# Minibinder variants against a Glycomyces PH domain-containing protein

The target is a PH domain-containing protein from Glycomyces.

Target sequence: MSDRPTDNREQRTAMQEQTMTEIGQLDYRPRKSRIGAWIGAVVALGGFTALSFTLGAQTSEGGTVTWADQAGMIGLGAIGAGIALSFLRLRVRADAKGIEVVNVTAKRFFPWQVVTAINFTDKMTWATVELADDDEMSIMAIQVSDKERAVAAIKHLRALLEQSRS

Starting binder sequence: LFHLFHYYFFYPNPYFPLLMKITQEEVKKNPGGPMEEILKKVKKRMKKELKDELSEEELEELIEEMESDMYWLIEMFRINLNQ

All structures and effects on binding here are computed, not measured, and may be mistaken.

## Helix 4 and its neighbours

What does N80D do in the binder's fourth helix? Predicted binding is reduced relative to the starting design, our first baseline. Asn80 hydrogen-bonds to the target's Phe120 backbone and to Arg158, whereas the mutant cannot be placed reliably. Aspartate might suit arginine, but it lacks the amide hydrogens that the backbone contact may need.

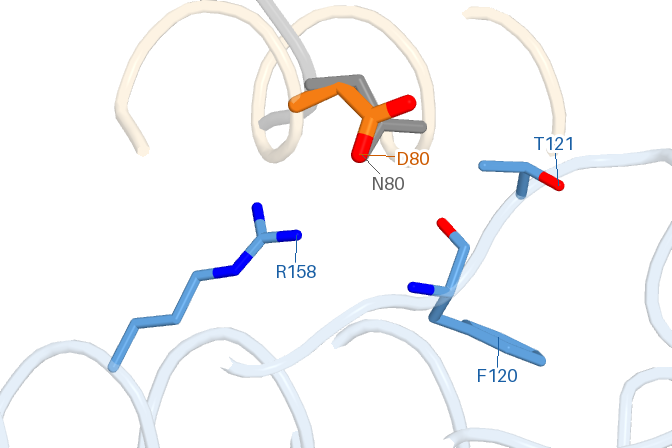
N80D beside target Phe120 and Arg158, with the old side chain gray, the new one orange and target residues blue. Here and below, any dashes link polar atoms that lie close in one sampled model; the text follows the consensus of the predictions, so the two can differ.

How does D69N+W72D fare, earlier in the same helix? The pair is predicted to be harmful. In the baseline, Asp69 forms a salt bridge with target Lys147, while Trp72 lies against target Val144, Lys147 and Glu148. The mutant has no dependable pose, and either the displaced charge or the missing ring could be responsible.

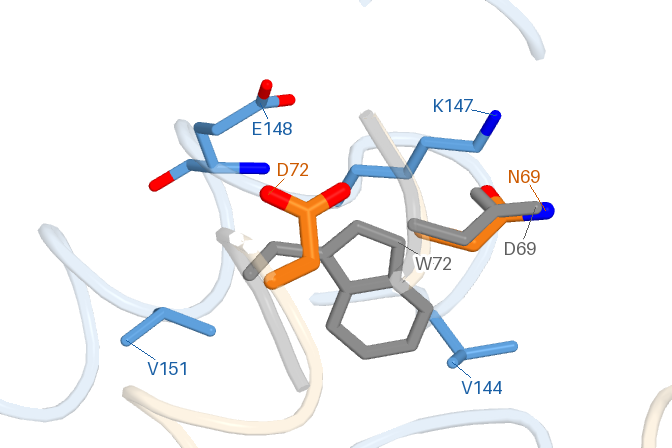
D69N+W72D near target Val144, Lys147 and Glu148.

What about W72Q+Q83M, which also alters the binder's tail? This mutant is predicted to bind more weakly, and its placement is uncertain. Glutamine offers less packing surface than Trp72. Methionine lacks the amide of Gln83, a residue that hydrogen-bonds to the target's Ile118 backbone and rests on its Arg158.

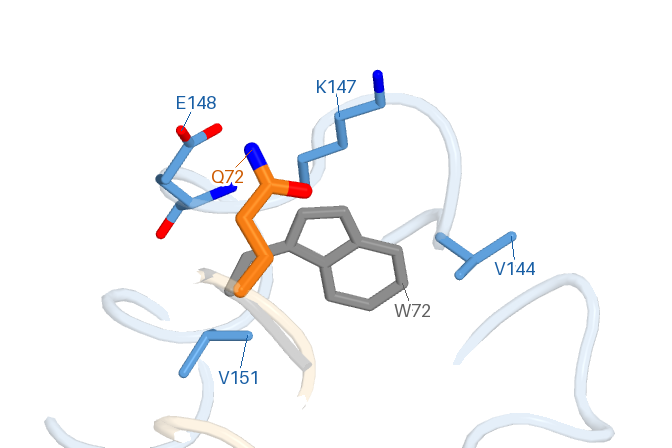
W72Q with target Val144, Lys147 and Glu148.

What happens with M20F+W72M, in helices 2 and 4? Predicted binding falls, and no clear complex emerges. Met20 touches target Asp122 in the baseline. Both positions stay hydrophobic, so Trp72's broad, flat shape may matter, although the second substitution prevents a firm conclusion.

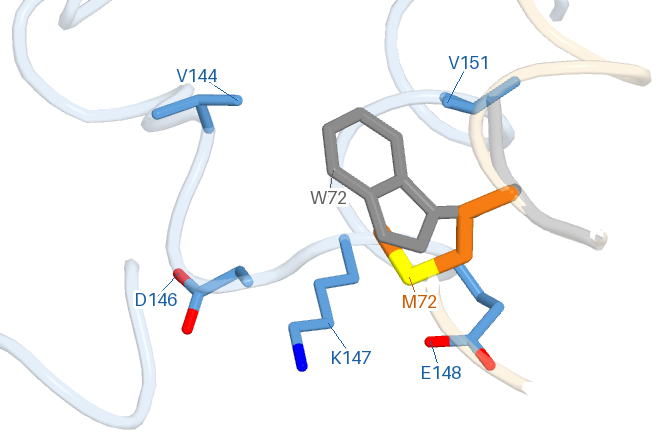
W72M among target Val144, Lys147, Glu148 and Val151.

Does E75N+Q83R make a difference? It is predicted to diminish binding. Glu75 normally pairs with target Lys155, a salt bridge that neutral asparagine cannot form. The new arginine might also repel target Arg158, but there is no trustworthy pose in which to check.

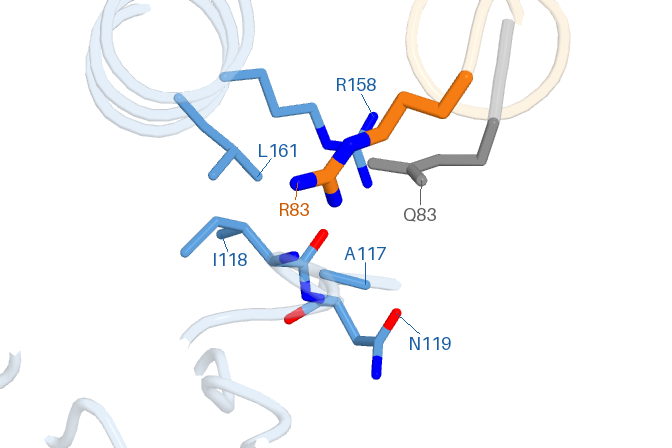
Q83R near target Ile118, Asn119 and Arg158.

And if the combination is I79K+Q83R? Predicted binding is reduced, with the binder's position unresolved. Ile79 sits against target Ile154 and Lys155, and its backbone hydrogen-bonds to target Arg158. Two added positive charges probably suit this basic patch poorly.

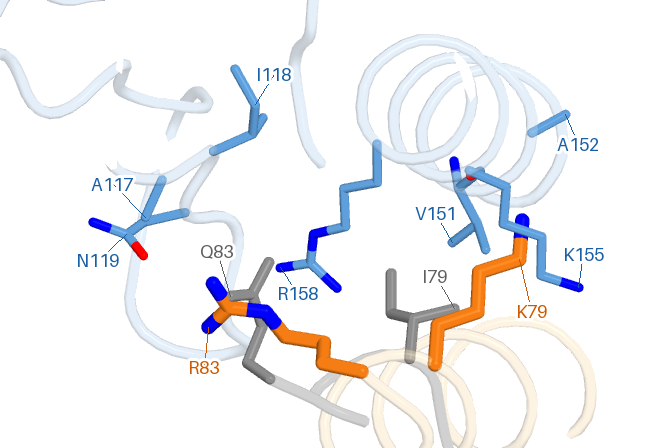
I79K+Q83R with target Ile118, Val151, Lys155 and Arg158.

What comes of F77V+I79T, both in helix 4? The model predicts weaker binding and finds no convincing arrangement. Valine shrinks the side chain that covers target Asp122, and threonine puts a smaller, polar group where the binder meets target Ile154. Either could cost packing. The starting design remains the baseline.

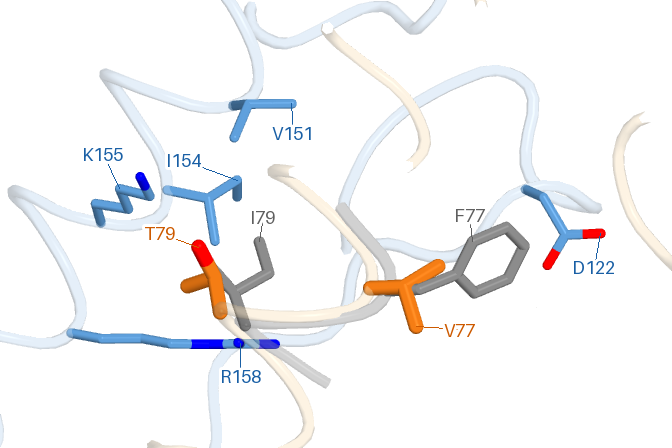
F77V+I79T beside target Asp122, Ile154 and Lys155.

## The binder's loops

What is the effect of Y11F, in the loop after helix 1? Predicted binding is greatly improved, and this mutant becomes the baseline. Tyr11 has no lasting contact, but Phe11 settles against target Val144 and Ser145. Without a hydroxyl to satisfy, the ring is presumably easier to bury.

The whole binder shifts too. Its His3 reaches target Thr125, and its Tyr7 hydrogen-bonds to the target backbone at Lys123 and Met124, while its Met20 and Phe77 leave target Asp122.

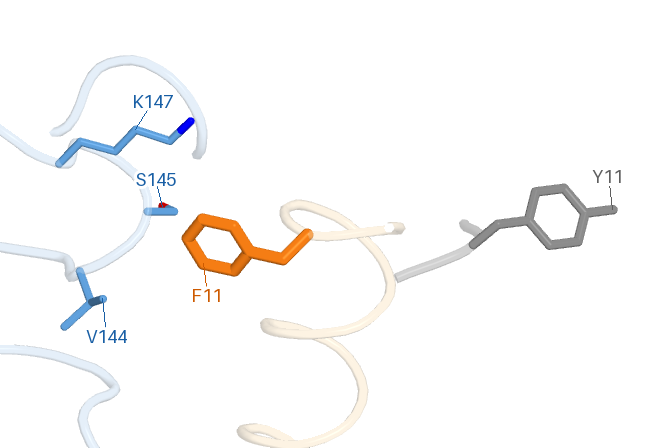
Y11F with target Val144, Ser145 and Lys147.

Does G33M, in another loop, matter? Predicted binding is essentially unchanged, so the baseline stays. Neither glycine nor methionine engages the target steadily here. Elsewhere, binder Phe2 meets target Phe87 and binder Phe11 meets target Lys147, without evident benefit.

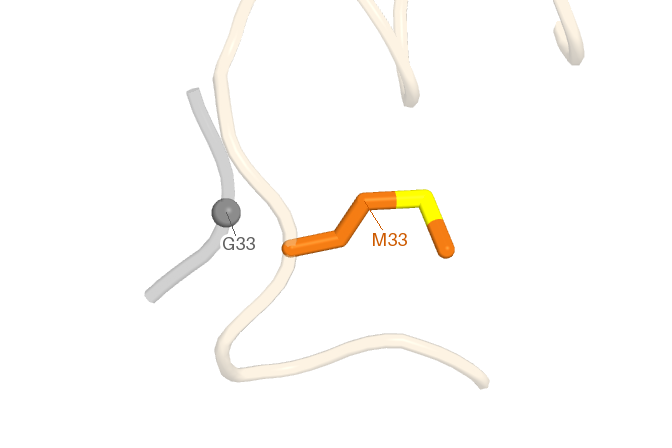
G33M, with no target residue near enough to draw.

## The far end of helix 4

How does Q24E+I79M, in helices 2 and 4, compare? It is predicted to be very harmful, and yields no reliable pose. In this baseline, Ile79 nestles among target Phe120, Ile154 and Arg158, while binder Gln24 has no steady partner on the target. Methionine could disturb that fit, or the added charge could act indirectly.

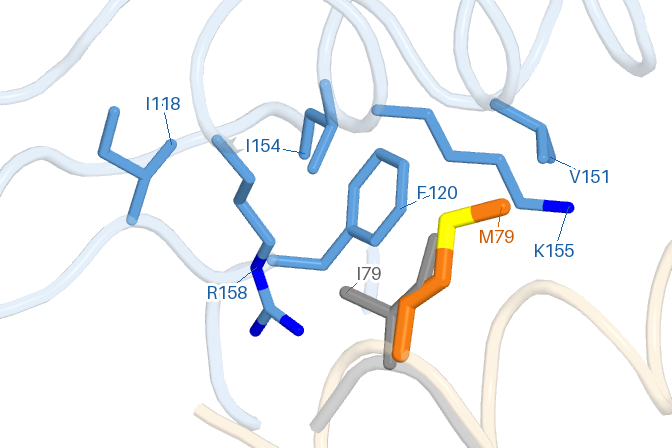
I79M among target Phe120, Ile154 and Arg158.

What if the partner substitution lies in the tail, as in I79M+N82D? This mutant is predicted to bind more tightly, and both substitutions enter the baseline. Met79 keeps the backbone hydrogen bond to target Arg158 and lies along target Val151, Ile154 and Lys155. Asn82 only grazes that arginine, and Asp82 makes no stable contact.

Binder His6, Phe11 and Met76 gain contacts with target Gln143, Lys147 and Asp122, respectively. Meanwhile, binder Tyr7 loses its bonds to the target's Lys123 and Met124 backbone, and binder Met20 leaves that same Met124. Methionine can evidently fit at position 79. Perhaps Q24E hurts the previous mutant, or Asp82 helps here through longer-range attraction to the basic patch.

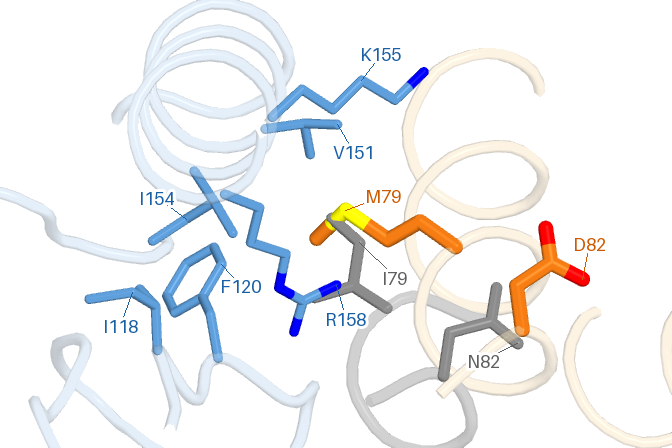
I79M+N82D near target Val151, Ile154, Lys155 and Arg158.

What does G33M+F77H bring? It is predicted to boost binding, and both substitutions are carried forward. Phe77, back against target Asp122 in the baseline, gives way to a histidine that hydrogen-bonds to it, and binder Leu73 now touches it too. Met33 still has no steady contact. Since G33M alone is neutral on an earlier baseline, the likelier cause is a polar partner for the aspartate.

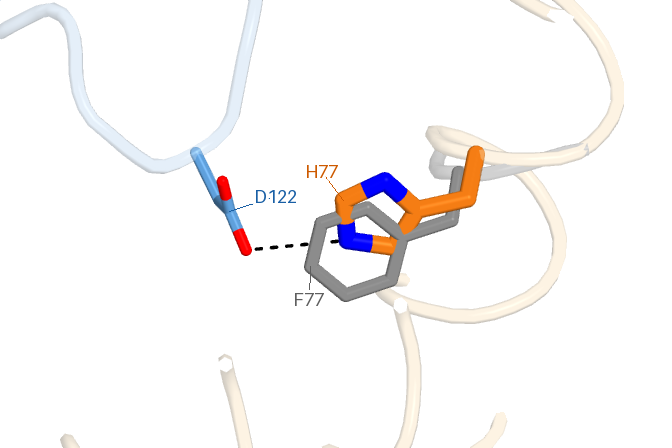
F77H beside target Asp122.

## The contact faces of helices 1 and 4

How does the design respond to H3A+M76L, one substitution in each helix? The pair is predicted to be harmless but offers no gain, so it is not kept. His3's packing and hydrogen bond with target Thr125 give way to Ala3 touching target Trp126, and binder Tyr7 regains its bond to the target's Met124 backbone. Leu76, like Met76, contacts target Phe120, Thr121, Asp122 and Val151, suggesting that a similarly sized hydrophobic group suffices.

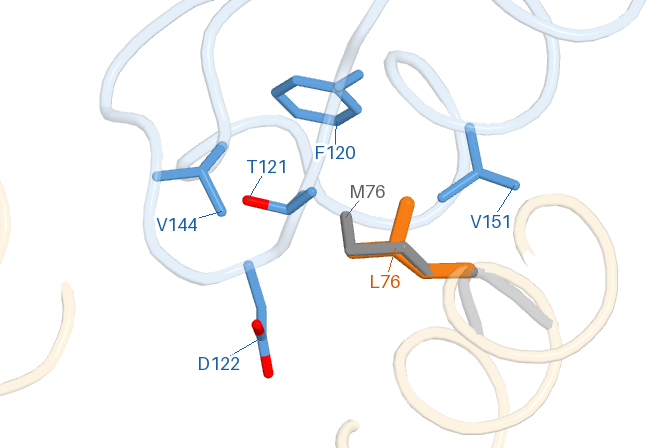
M76L with target Phe120, Thr121, Asp122 and Val151.

What follows from F10Y+L19V, in helices 1 and 2? Predicted binding stays about level, and the baseline is retained. Tyr10 preserves the ring's contacts with target Lys32 and Ser145 and adds a hydrogen bond to that lysine's backbone. Binder Tyr7 again bonds to the target's Met124 backbone, while position 19 has no steady contact either way. The new bonds may merely replace bonds to water.

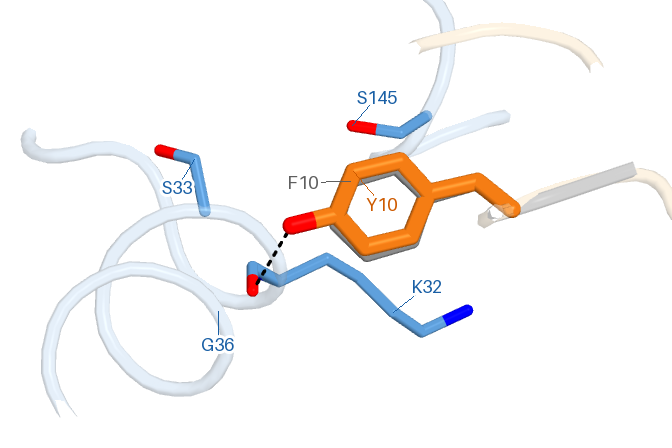
F10Y near target Lys32 and Ser145.

Where does L73V+E75K, in helix 4, leave the design? Predicted binding is sharply reduced, and the binder cannot be positioned with confidence. Lysine replaces Glu75's salt bridge to target Lys155 with likely repulsion. Valine may also fall short of target Asp122, and it favors helices less than leucine does.

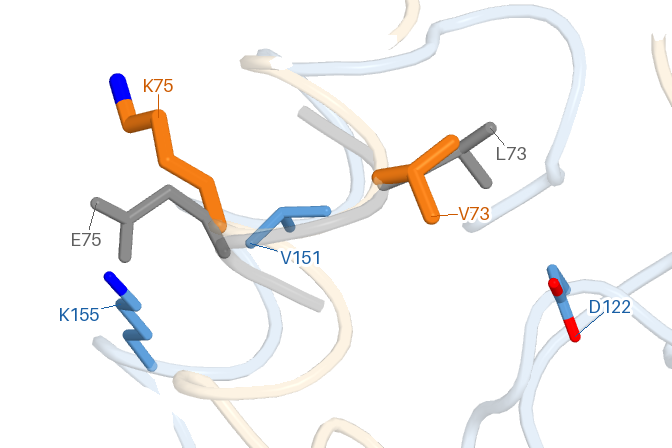
L73V+E75K with target Asp122, Val151 and Lys155.

What about a phenylalanine in both helix 1 and helix 4, H3F+N80F? The mutant is predicted to bind far more weakly, with no credible pose. These rings cannot reproduce the hydrogen bonds from His3 to target Thr125 or from Asn80 to target Phe120 and Arg158. The earlier tolerance of H3A points toward position 80, though bulk at position 3 could also hurt.

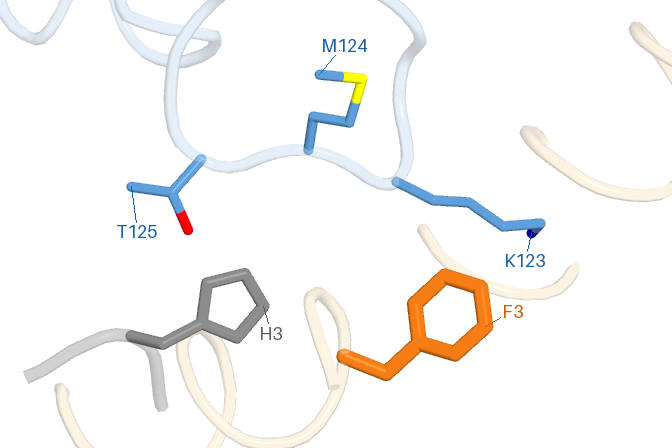
H3F beside target Lys123, Met124 and Thr125.

What does N80V do on its own? It is predicted to diminish binding greatly. Val80 only brushes target Phe120 and Thr121, and Asn80's hydrogen bonds are gone. Binder Tyr7 bonds to the target's Met124 backbone and binder Glu75 rests against target Lys155, but these gains do not compensate. Valine is close to asparagine in size, so the missing amide is the likely cause.

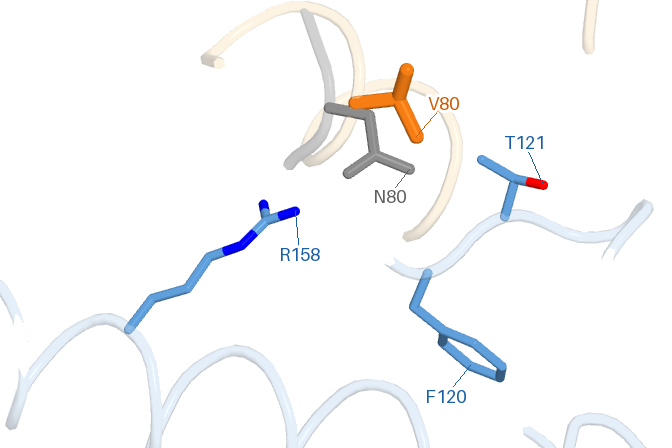
N80V with target Phe120, Thr121 and Arg158.

## The whole interface

The best design overall is Y11F+G33M+F77H+I79M+N82D. It has a confidently modelled interface and is predicted to bind far more tightly than the start.

Final sequence: LFHLFHYYFFFPNPYFPLLMKITQEEVKKNPGMPMEEILKKVKKRMKKELKDELSEEELEELIEEMESDMYWLIEMHRMNLDQ

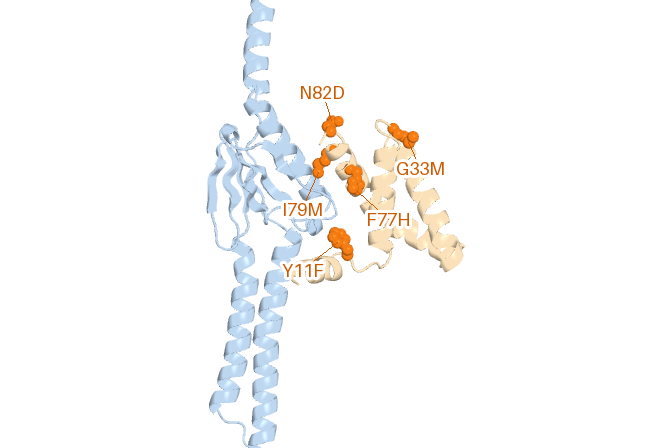
The final complex, with the target pale blue, the binder pale orange and side chains that differ from the start as orange spheres.

The predictions most clearly favor two binder residues, each tested alone: phenylalanine at 11, against target Val144, Ser145 and Lys147, and asparagine at 80, bonding to the target's Phe120 backbone and Arg158. They disfavor tyrosine at 11 and aspartate or valine at 80.

The evidence from paired substitutions is less certain. It favors a large aromatic at binder position 72, medium hydrophobic side chains at 76 and 79 around target Val151, and a hydrogen-bonding residue such as histidine at 77 for target Asp122. Acidic residues at binder positions 69 and 75 complement target Lys147 and Lys155. The predictions argue against shrinking the binder's Trp72 or bringing positive charge toward the target's Lys155 and Arg158.